The target is an Asp23/Gls24 family envelope stress response protein from Intrasporangiaceae.

Target sequence: MFPSAGSDSADTLVVREWVLVGQLREVVVGIAGVTPTQIVVGLDANQCVSARVHITATYGAVLADAAGTVRDAVGATLVDLLGSDALPEDGVPVDVVIDDITP

Starting nanobody, numbered sequentially along the chain: EVQLQESGGGLVQAGGSLRLSCAASGSTFSKKLVGWYRQAPGKQREVVAVITSRGRPIYVDSVKGRFTISRDNAKNTVYLQMNSLKPEDTAVYYCNVGDLLLDDDGEWGKGTLVTVSS

All structures and binding changes here come from prediction, with nothing measured.

Q: What does I58M/G98L/L101H do to the starting nanobody?

A: It is predicted to bind far better and becomes the incumbent. In a shifted pose, M58 in CDR2 keeps isoleucine's contacts with target W18, V19 and Q23 and also reaches G22. In CDR3, L98 meets target V15 and R16, where glycine made no steady contact, while H101 trades target V49 and L82 for A86. Fuller coverage of the helix plausibly contributes, though no single mutation can take the credit.

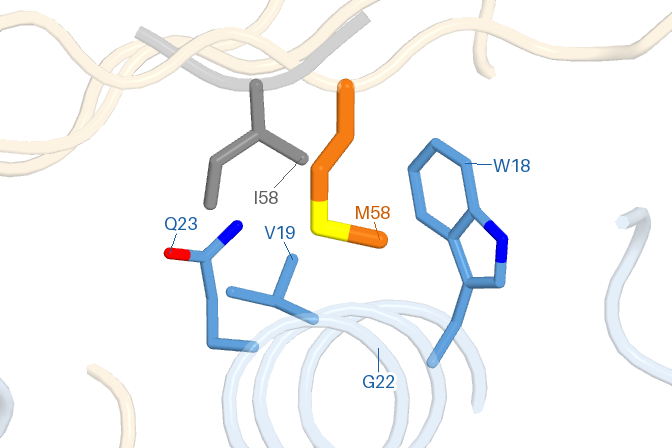
I58M beside target W18, V19, G22 and Q23, with the old side chain gray, the new one orange and target residues blue. Dashes in these pictures mark polar contacts in a single prediction; only those that persist from model to model count as bonds in the text.

Q: How does M58I/H101F compare with that incumbent?

A: The pair is expected to hurt and is dropped. The pose moves, and F101 settles against target L20, V41, L43, V49 and L82, but I58 no longer reaches G22. A larger hydrophobic contact at one position does not guarantee a better design.

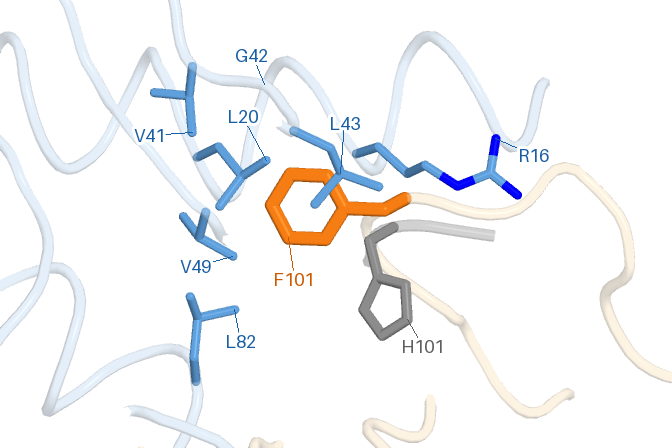
H101F with target L20, V41, L43, V49 and L82, the old binder overlaid on the new pose.

Q: What comes of L33N/V50Y/L100Q?

A: This variant is far inferior by the score, with no reliable pose. In the incumbent, L33 in CDR1 grazes the target, V50 rests on target W18 and V19, and L100 lies among R16, V19, L20, L81 and L82. Polar glutamine may suit that greasy site poorly, and tyrosine may crowd position 50.

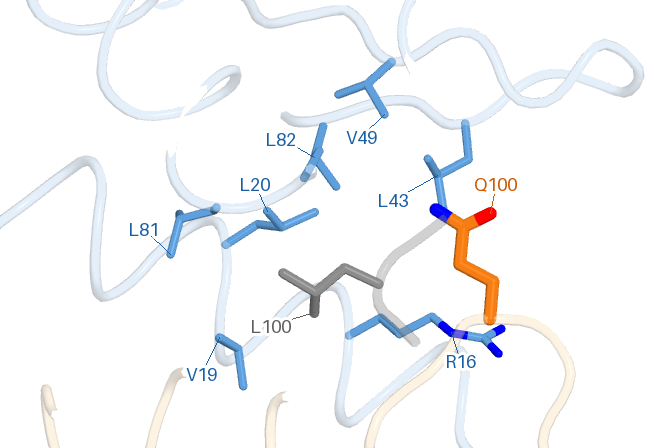
L100Q, placed on the earlier pose, near target R16, V19, L20, L81 and L82.

Q: And L100F/H101F/D104E?

A: Predicted affinity is about unchanged, so the incumbent stays. F100 retains leucine's partners and makes a backbone hydrogen bond to target R16. F101 extends from target A86 to L43, Q47, V49 and L82, while position 104 remains peripheral. Aromatic rings seem to fit here without a net gain.

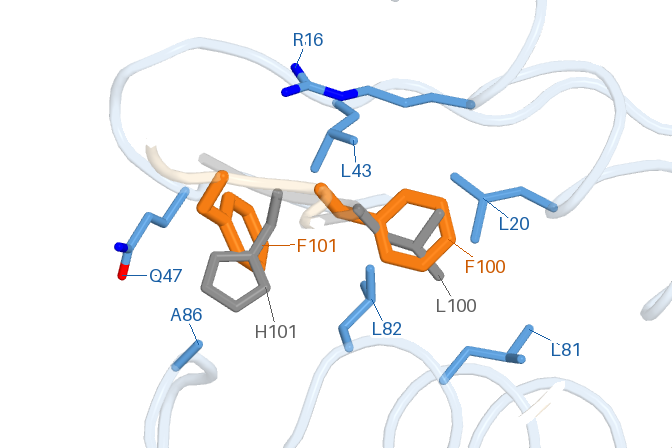
L100F/H101F among target R16, L20, L43, Q47, L81, L82 and A86.

Q: What is the effect of R56G/Y59L/L100I?

A: It is expected to reduce affinity and is set aside. Glycine gives up most of R56's contact with target Q23, and position 59 still only brushes W18. I100 loses target V19 and L81, perhaps because its branch sits closer to the backbone, and binder L102 loses its backbone hydrogen bond to R16.

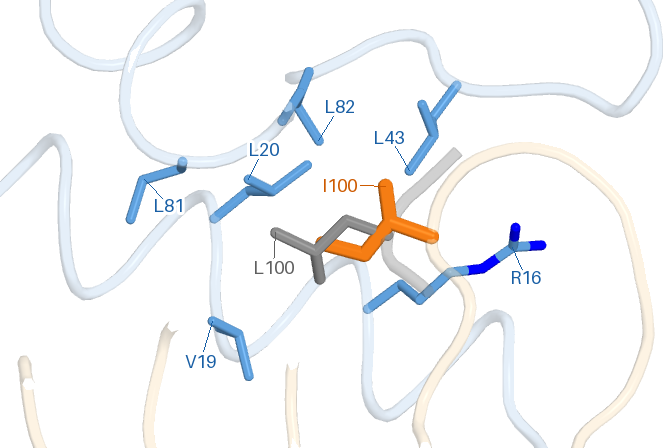
L100I with target R16, V19, L20, L81 and L82.

Q: Where does R54K/Y59F leave the design?

A: It is roughly level by the score and is not adopted. Lysine in CDR2 preserves arginine's salt bridge to target D80, and F59, like tyrosine, hardly meets W18.

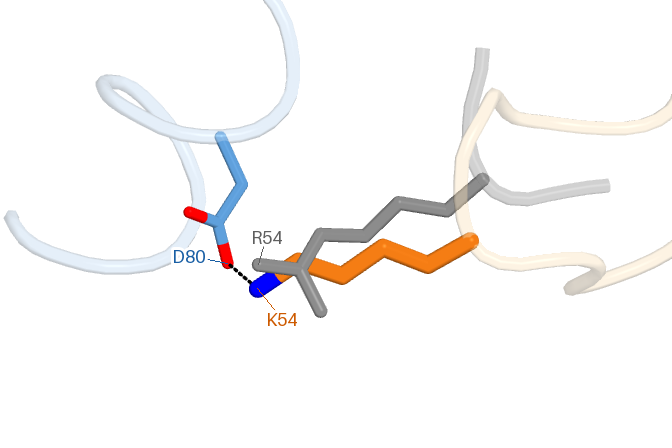
R54K beside target D80.

Q: What happens with L100E/D105E in CDR3?

A: The nanobody is predicted to bind far worse, and the incumbent holds. The pose shifts, and E100 abandons leucine's hydrophobic site, only grazing target R16. D105 had touched target T12 and paired with R16, whereas E105 sits near the like-charged D11. The cost of burying a carboxylate and this repulsion are both plausible causes.

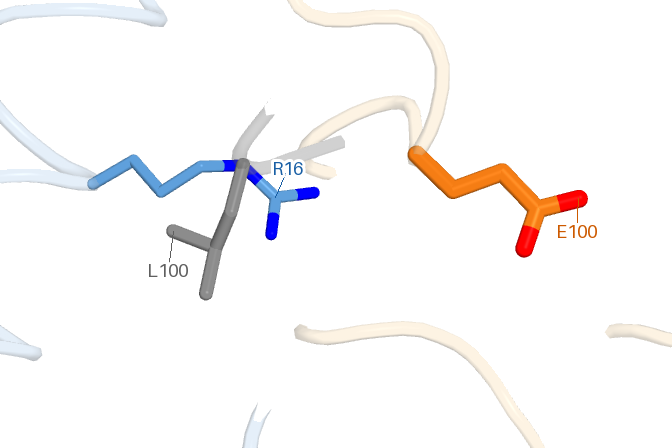
L100E and target R16, with the old binder overlaid on the new pose.

Q: How does M58I/L98E/D105P fare?

A: It is expected to hurt greatly and is discarded. No dependable pose emerges, so only the incumbent's contacts offer clues. The mutations shorten M58, put a charge where L98 meets target V15, and remove D105's salt bridge to R16.

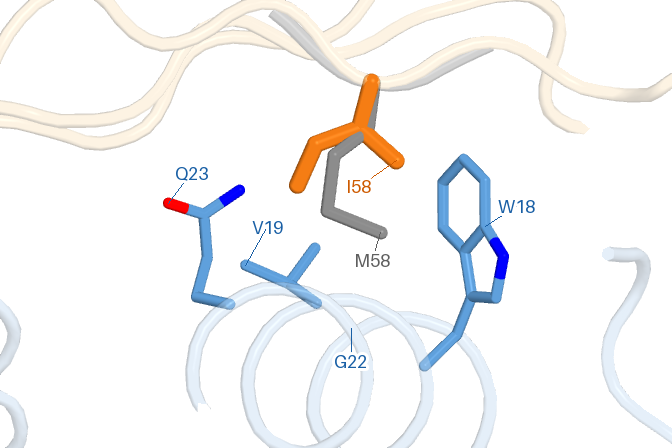
M58I, placed on the earlier pose, by target W18, V19, G22 and Q23.

Q: What about M58I/L98E/D104R?

A: This step is inferior by the score and is not kept. E98 forms a salt bridge with target R16 but loses V15. In the shifted pose, I58 touches only Q23, binder L100 leaves V19 and L81, and binder R54 parts from its pairing with D80. R104 finds no steady partner. The new charge pairing apparently cannot repay the lost packing.

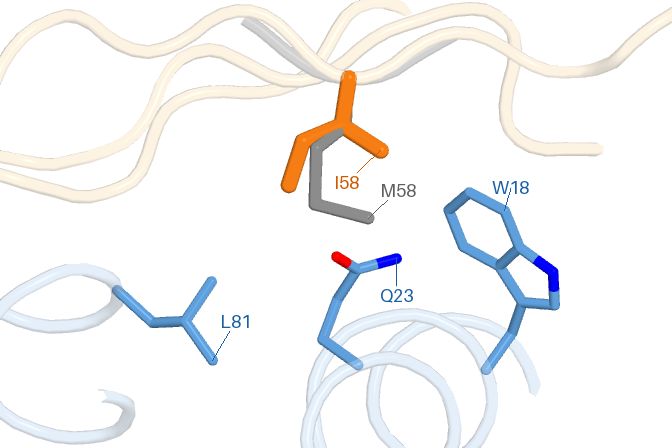
M58I with target W18, Q23 and L81, the old binder overlaid on the new pose.

Q: What does M58F/L102Q bring?

A: A large drop in affinity is expected, and the incumbent remains. The variant cannot be placed with confidence. A rigid ring may fit the target helix around G22 less well than flexible methionine, but L102, whose backbone bonded to target R16, changes too.

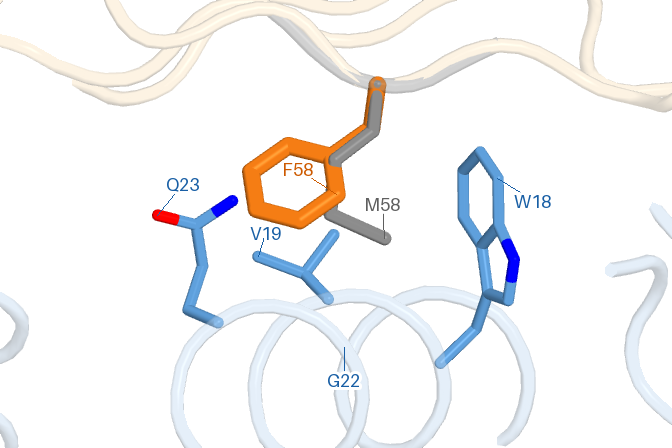
M58F, placed on the earlier pose, by target W18, V19, G22 and Q23.

Q: How does M58I/D99E/L102T turn out?

A: It is predicted to bind much worse and is dropped. I58 loses target G22, and E99 lacks the backbone hydrogen bond that D99 made to R16, although T102 keeps its own. These modest changes do not fully explain so large a fall.

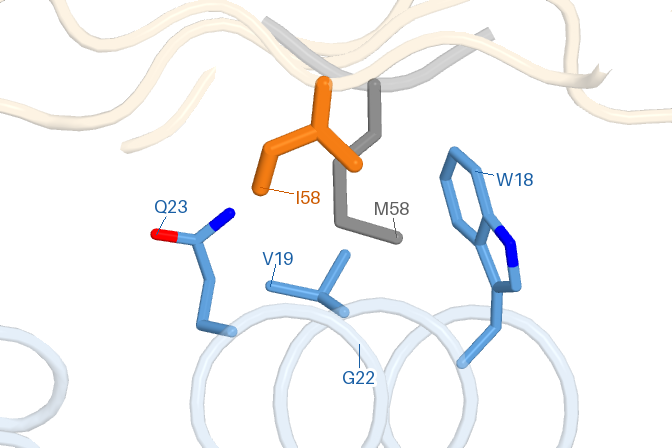
M58I against target W18, V19, G22 and Q23.

Q: What follows from D103A/D105Q?

A: The pair is expected to enhance affinity and joins the incumbent. Both CDR3 aspartates had formed salt bridges with target R16. Now A103 simply rests against R16, and Q105 hydrogen-bonds to T12. Binder L33 gains contact with V19, though L100 loses L20 and the backbone bonds from D99 and L102 to R16 disappear. Shedding negative charge may suit this acidic target, with D8 and D11 nearby.

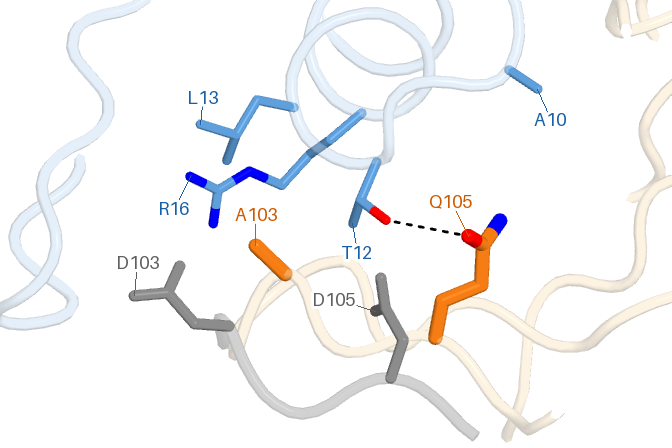
D103A/D105Q with target A10, T12, L13 and R16.

Q: On this incumbent, what does L33I/M58I/Y59D do?

A: It is expected to hurt badly and is set aside, with no trustworthy pose. L33 and M58 both lay against target V19, so reshaping them together may spoil the fit. Y59D also adds a charge at the edge of the interface, near W18.

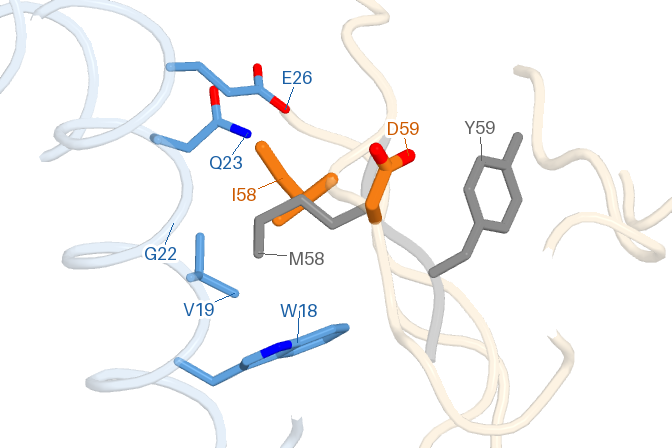
M58I/Y59D, placed on the earlier pose, near target W18, V19, G22, Q23 and E26.

Q: And R54V/L98V/Q105I?

A: The result is far inferior by the score, so the incumbent stands. V54 loses the salt bridge to target D80 and gains nothing steady. The shorter V98 keeps V15 but misses R16, and I105 touches T12 without a side chain able to hydrogen-bond. Any of these losses could contribute.

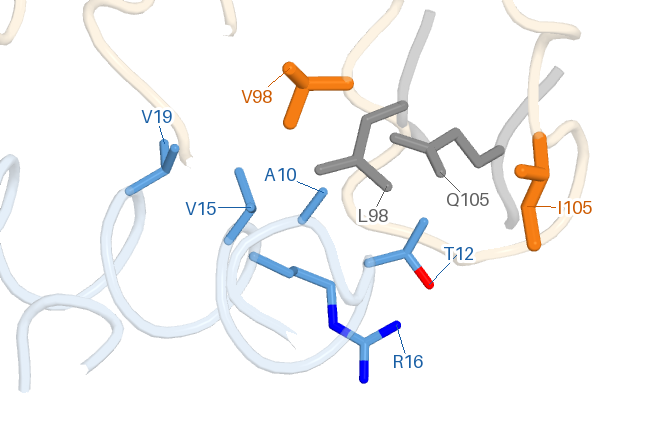
L98V/Q105I with target T12, V15, R16 and V19.

Q: What is the outcome of M58I/L98E by themselves?

A: They are predicted to bind far worse and are discarded. No convincing pose is found. With the two earlier steps containing this pair, that suggests the target helix prefers M58 and L98, without showing which matters more.

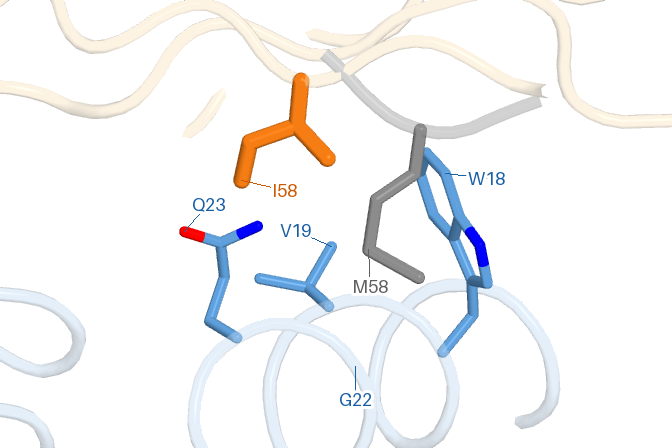
M58I with target W18, V19, G22 and Q23.

Q: How does R54S/P57T in CDR2 compare?

A: It is expected to help and is carried forward. S54 replaces the salt bridge to target D80 with a hydrogen bond, while T57, like proline, only skims Q23. Binder V47 loses contact with V15. A small polar group evidently can serve at D80, but the contacts do not explain the gain, which might also involve freeing the backbone from proline.

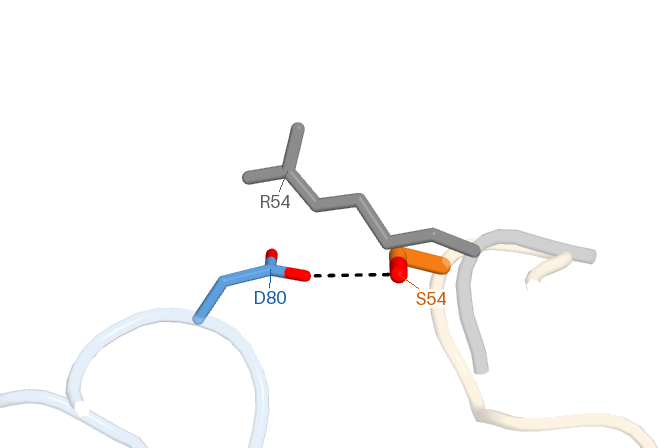
R54S beside target D80.

The best design overall carries R54S/P57T/I58M/G98L/L101H/D103A/D105Q and is predicted to bind far better than the start, with a confidently modelled interface.

Final sequence: EVQLQESGGGLVQAGGSLRLSCAASGSTFSKKLVGWYRQAPGKQREVVAVITSSGRTMYVDSVKGRFTISRDNAKNTVYLQMNSLKPEDTAVYYCNVLDLHLADQGEWGKGTLVTVSS

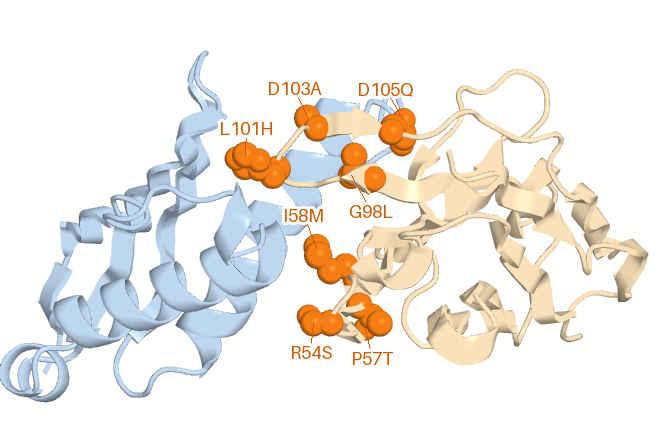
The final complex, with the target pale blue, the binder pale orange and side chains that differ from the start as orange spheres.

The predictions favor hydrophobic coverage of the target helix from V15 to Q23. Binder M58 spans W18, V19, G22 and Q23, supported by L33, V47, V50 and V60, while L98 covers V15. Position 100 suits leucine, or apparently phenylalanine, against R16, V19 and L81. Around this core they favor polar partners: binder S54 and R56 at target D80, R56 also at Q23, H101 at the Q47 backbone, and Q105 at T12. Salt bridges from binder 103 and 105 to R16 appear dispensable.

They disfavor glutamate at 98 or 100, glutamine or isoleucine at 100, valine at 54, and isoleucine or phenylalanine in place of M58. Each was tried alongside other mutations, so these cautions remain inferences.